Biochemist: Methionine turns up all over this site, on the DUF4412 domain-containing protein from Devosia.

The target: MRIATLAALSAIAFTAPAQADCLADLKSVLTGSLTGGPYVMELVSDDMTMTAEVVPPASIHATTHIGGATQEMTVHDGKAWMQMGGAWTAMPDSMAAQMTAGISGAAGMIDQVAGAECLGSQNFEGKDYLAFKYDFAMAGVESSSTLYADPATKLPLLILGTSTAAGKTTATRATYRYDPSVTVSAPM

The starting minibinder: MTFEEFIEKKYPKVKELFPEAYEEMKALGEESDKFLAENGGTDENMQRLFFVLYFVYRRARAI

The two are predicted to dock like this:
């Protein structure tokens, strides 16, 4: 009786739930960006571009370009600074604490991801990525994202997002470049 | 003009499209007004503060 052995091997191959495995894989990839070491992030939307040097969990030096204006900020060691008229200005401790909590609190948003779809290997601009689609919803805002991860490191490299609220859609593009030489320090 | 009034006049869609971001900024309203008064409460500096706080919100949601 050799038929039962072949059936057991086939059952193992066919019993993994695709959606449960996919959501867990996606959450692991997203978590990697929070623990994966220093990086440079660029976030582009319709009316702004942001570039940030990030040292997880909550150190950031960011530059934002909006409507021809440049806005620069630093969060580090529970303190925050912003540029005002070309000079660094220390922000109040209560603002710094809230900004620090907001930056480090991104981990809680990963738990709210739903509707995960694993696209597997996807070629984008001549390079193969591990790709995911997923949804995120909160209080009247519906978001949909496509994430492209490095197949080797499982770290995010590109996230393309849309958010729809009150009948209006906003598109974003986030890119990540991991670089252990990135540092963040107090600017004054 | 208060920082909350600035947001409502210049960025009225934030309350509609990003209600949690609006509430977070509103919760800092007194500290924001004091900070701006001490450092120049110009429209440009109010806009700069708005985009700093908006960046923190957007960074938290960039997943």

Structural biologist: Its flexible, greasy side chain molds around nonpolar partners. These binders exist only as models, so all structures and outcomes are computed, not measured.

Biochemist: In the binder's fourth helix, Phe55 touches target Met50, Ile60, Ala62 and Met73, and Arg59 hydrogen-bonds to target Tyr39. What should Phe55 to His with Arg59 to Phe do?

Structural biologist: Predicted engagement strengthens, making this the incumbent. His55 hydrogen-bonds to target Thr64, and Phe59 nestles among target Met41, Met50, Val54, Ile60 and Ile103. That greasy patch plausibly prefers a ring to a charge, though either replacement could be responsible.

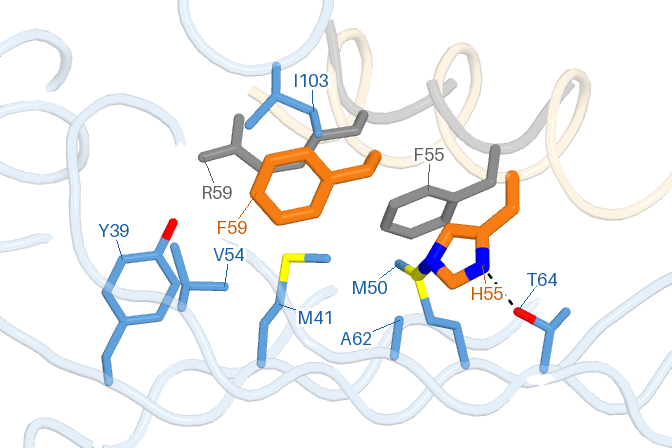
Phe55 to His and Arg59 to Phe near target Thr64 and Met41, with old side chains gray, new ones orange and target residues blue. Dashes in these pictures mark polar contacts in a single prediction; the text counts only contacts that most of the models share.

Biochemist: Binder Asn45 rests on target Met84, and Arg48 hydrogen-bonds to target Gln71. Should Asn45 to Asp with Arg48 to Lys be avoided?

Structural biologist: Yes, predicted binding drops sharply. Both keep their neighbors, but the hydrogen bond goes. A negative charge beside methionine may also be costly.

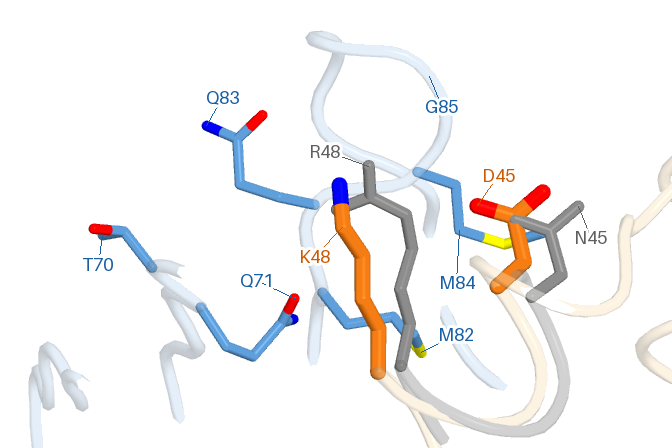
Asn45 to Asp and Arg48 to Lys near target Met84 and Gln71.

Biochemist: Binder Glu20 touches target Met138, Ala60 grazes Gly102 and Met109, and terminal Ile63 meets Leu30. Do Glu20 to Thr, Ala60 to Leu and Ile63 to Val together tighten binding?

Structural biologist: No, it is predicted to be much weaker. Thr20 only brushes target Ala139, Val63 loses a backbone hydrogen bond to Tyr134, and Leu60 reaches target Met50 and Ile60. The added bulk may shift the helix.

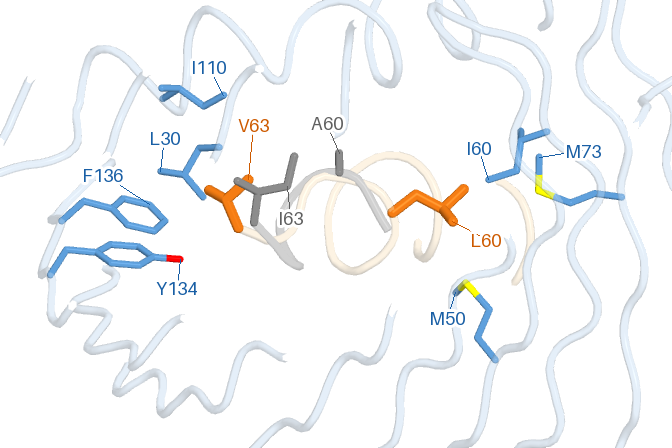
Ala60 to Leu and Ile63 to Val near target Met50, Ile60 and Leu30.

Biochemist: Phe35, in the binder's third helix, lies against target Met82, Met84, Thr89, Met91 and Pro92. Would Phe35 to His be preferred?

Structural biologist: No, the incumbent is predicted to bind far better. This candidate cannot be reliably placed on the target. Presumably a smaller, polar ring suits those methionines poorly.

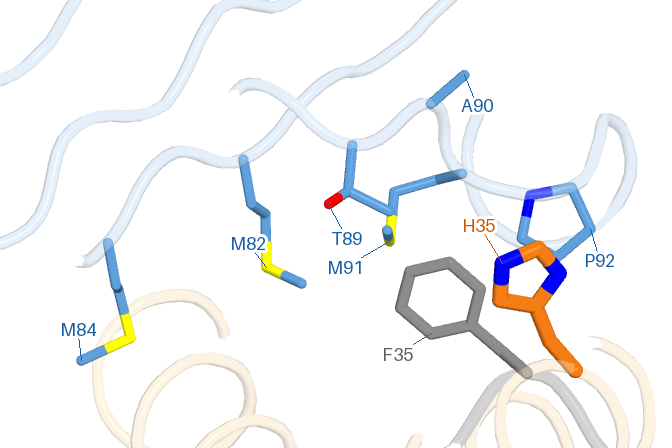
Phe35 to His near target Met82, Met84 and Met91.

Biochemist: Binder Phe59 fills the patch around target Met41 and Ile103. Predict the consequence of Phe59 to Ala.

Structural biologist: Probably weaker engagement. Ala59 touches only target Met50, suggesting that the ring's bulk matters.

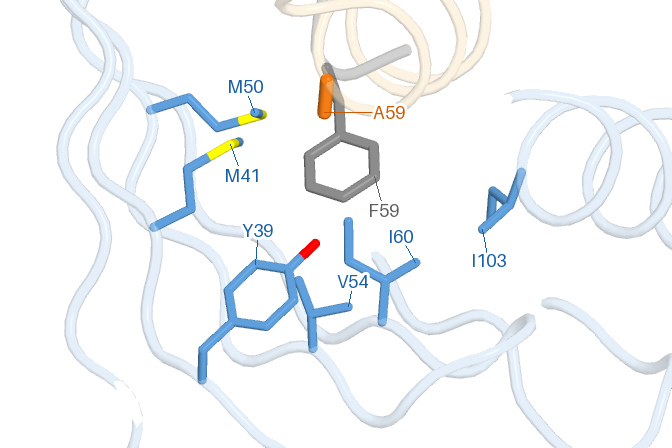
Phe59 to Ala near target Met41, Met50 and Ile103.

Biochemist: Binder Tyr54 hydrogen-bonds to target Asp47 and touches Ile66. Is Tyr54 to Phe one to avoid?

Structural biologist: No, it boosts predicted binding and becomes the incumbent. Phe54 has no lasting partner, and binder Arg58 loses its salt bridge to Asp47. Binder Val56 gains target Ile103 and Arg48 bonds to the Thr70 backbone, but the contacts offer no clear explanation.

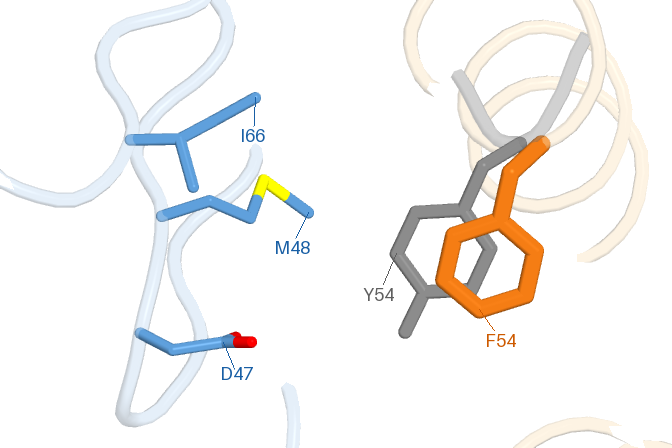
Tyr54 to Phe near target Asp47 and Ile66.

Biochemist: Binder Glu4 makes no stable contact, loop residue Phe18 skims target Thr170, and Phe51 touches Ile66 and Gln71. With Glu4 to Leu, Phe18 to Tyr and Phe51 to Met, is binding tighter?

Structural biologist: Yes, in the prediction, and all are carried forward. Leu4 stays uninvolved, Tyr18 hydrogen-bonds to target Asp47, and Met51 lies along target Thr64 to Ile66 and Ala69 to Gln71. A flexible chain may follow those strands better, but credit cannot be divided.

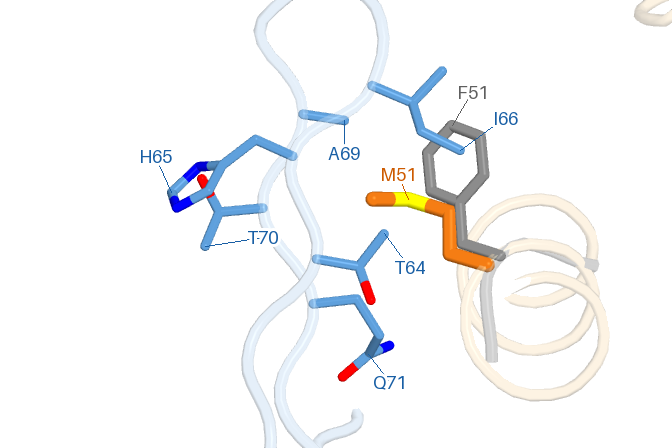
Phe51 to Met near target Thr64, Ile66 and Gln71.

Biochemist: Binder Arg48 now leans on target Gln71, and Phe59 still occupies its patch. Would Arg48 to Leu with Phe59 to Trp be preferred?

Structural biologist: No, the incumbent is expected to bind better. Leu48 keeps Gln71, adding a backbone hydrogen bond, while Trp59 lacks the contact with target Met50. The larger ring may fit less well, though Leu48 could share the blame.

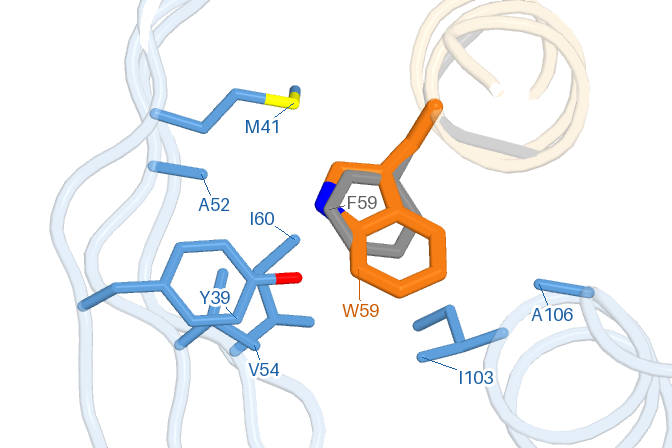
Phe59 to Trp near target Met41, Val54 and Ile103.

Biochemist: Binder Phe35 and Val52 share target Met82 and Met91, with Val52 also touching Gln71, Met73 and Met99. What follows from Phe35 to Trp with Val52 to Phe?

Structural biologist: Probably weaker engagement. Phe52 reaches target Ala80, but Trp35 loses Thr89 and Met95, and binder Asn39 and Asn45 leave target Met84. Enlarging both may crowd the cluster.

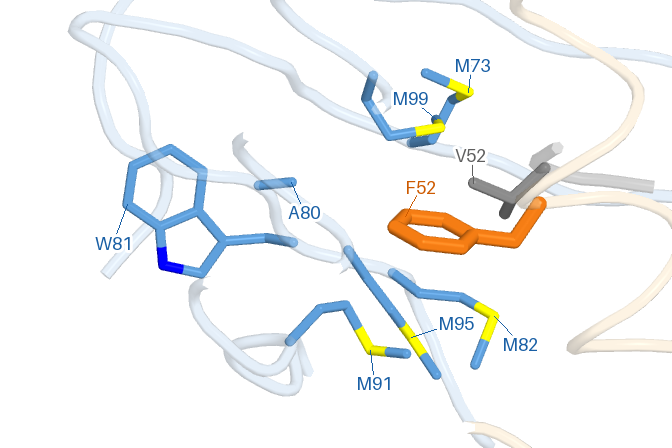
Val52 to Phe near target Met73, Ala80 and Met82.

Biochemist: Binder Glu31 hydrogen-bonds to target Ser94. Arg58 bonds to target Ser45 and again pairs with Asp47. Should Glu31 to Arg with Arg58 to Lys be avoided?

Structural biologist: Not necessarily; predicted binding is about level, and the incumbent stays. Arg31 merely grazes Ser94, and Lys58 moves onto target Leu43 and Met50. The polar links may be dispensable, or offset by new packing.

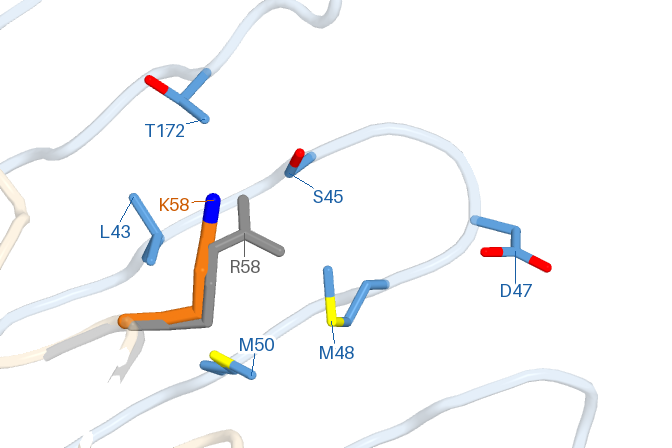
Arg58 to Lys near target Leu43, Asp47 and Met50.

Biochemist: Binder Pro19 touches target Val141. Does Pro19 to Leu bind more tightly?

Structural biologist: No, modelled binding is essentially unchanged. Leu19 finds no steady partner, so that contact probably contributes little.

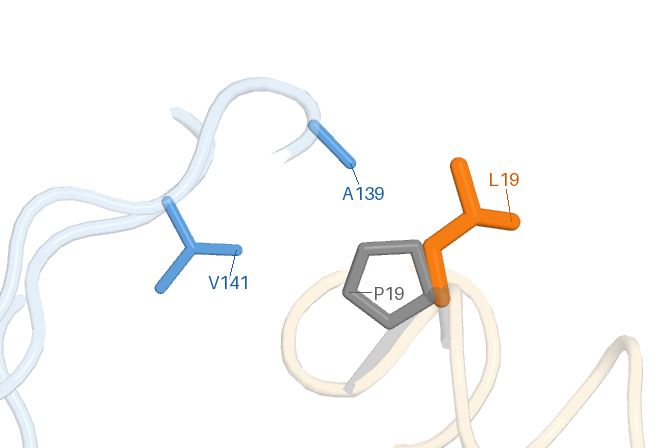
Pro19 to Leu near target Ala139 and Val141.

Biochemist: Binder Leu53 rests against target Met99. Would Leu53 to Phe be preferred?

Structural biologist: No, neither is predicted to bind better. Phe53 meets target Met95 instead, while binder Leu49 loses it, apparently an even trade.

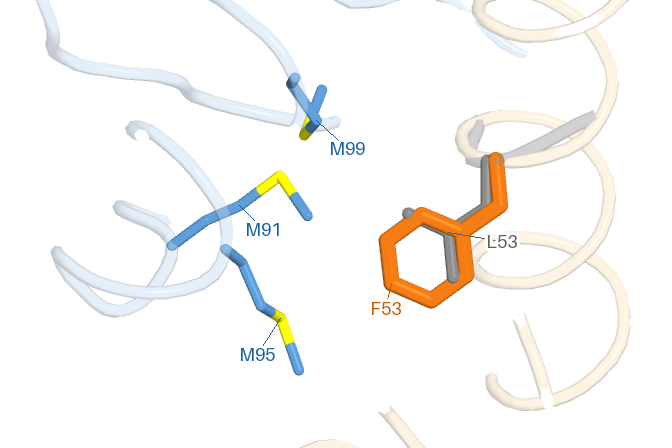
Leu53 to Phe near target Met95 and Met99.

Biochemist: Besides Ser94, binder Glu31 touches target Pro92 and Met95; Val56 meets Met73, Met99 and Gly102. Predict the effect of Glu31 to Gln with Val56 to Met.

Structural biologist: Probably no real change in engagement. Gln31 keeps the Ser94 hydrogen bond, and Met56 exchanges Gly102 for target Ile103. Each seems to preserve the useful chemistry.

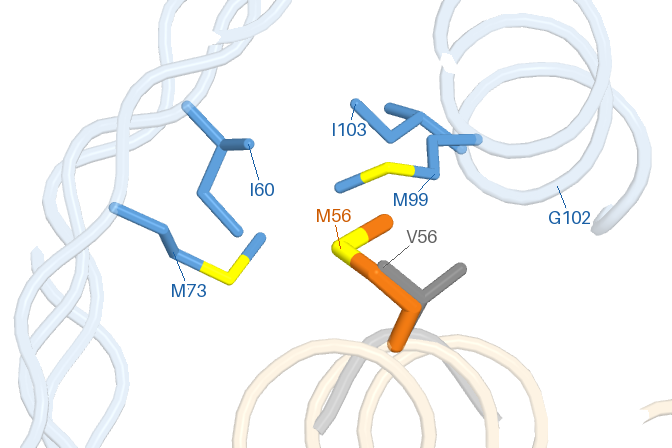
Val56 to Met near target Met73, Met99 and Ile103.

Biochemist: Binder Arg58 holds target Ser45 and Asp47 and lies against Met48. Should Arg58 to Tyr be avoided?

Structural biologist: Yes, predicted binding falls steeply. Tyr58 trades its polar partners for target Met50, Thr64 and Ile66, and binder Glu16 loses target Ala166 and Lys168. Since the lysine candidate tolerates losing those polar partners, the rigid ring or missing charge is a likelier cause.

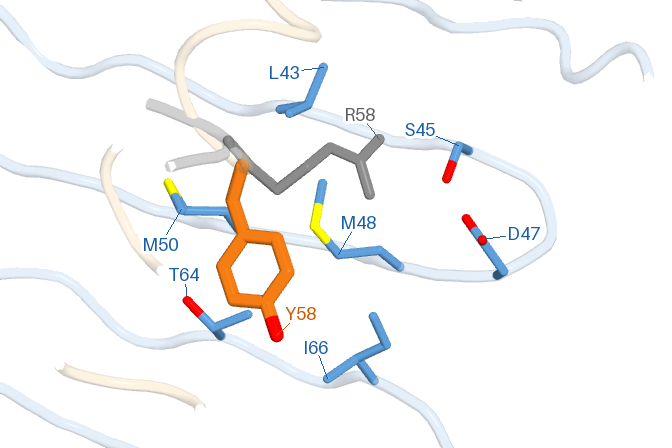
Arg58 to Tyr near target Asp47, Met48 and Ile66.

Biochemist: Binder Phe35 sits in its methionine cluster, and Ala60 hardly reaches target Gly102 and Met109. Does Phe35 to Tyr with Ala60 to Leu bind more tightly?

Structural biologist: No, computed binding is far weaker. Tyr35 hydrogen-bonds to target Thr89 but loses Met95, and Leu60 presses on Gly102 and Ile103. Both positions also change in other weakened candidates, so either could be responsible.

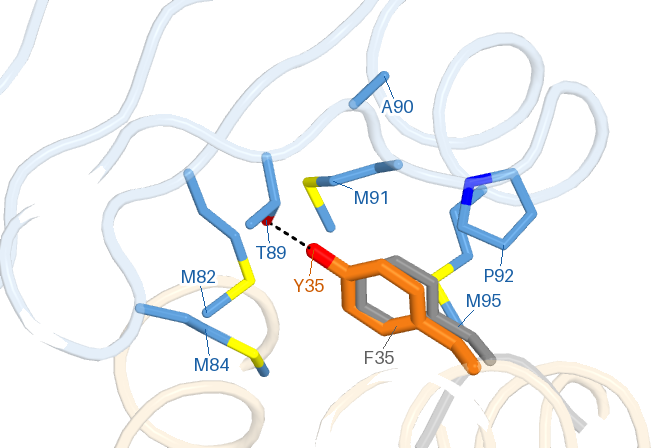
Phe35 to Tyr near target Thr89, Met91 and Met95.

Biochemist: Which design comes out best?

Structural biologist: The incumbent carrying Leu4, Tyr18, Met51, Phe54, His55 and Phe59. It is predicted to bind far better than the start, with a confidently modelled interface.

Its sequence: MTFLEFIEKKYPKVKELYPEAYEEMKALGEESDKFLAENGGTDENMQRLFMVLFHVYRFARAI

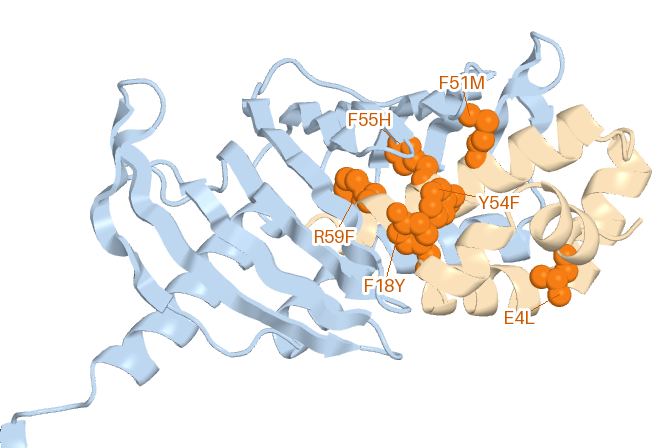
The whole final complex, with the target pale blue, the binder pale orange and side chains that differ from the start as orange spheres.

Biochemist: What does this target want from a binder?

Structural biologist: The predictions favor nonpolar side chains sized to its methionine-rich patches: binder Phe35 and Val52 against target Met82 and Met91, and Phe59 against Met41 and Ile103. They prefer phenylalanine to tyrosine at binder position 54. Flexible Met51, with His55 and Tyr18 bonding to target Thr64 and Asp47, is favored too, though each arrives with other replacements. Binder position 58 seems to suit a flexible, positive side chain, while 19, 31, 53 and 56 tolerate some change.

They argue against histidine at 35, alanine at 59 and tyrosine at 58. Less certainly, because the replacements come in groups, they discourage larger side chains at 35, 52, 59 and 60, shortening Glu20 and Ile63, and pairing Asp45 with Lys48.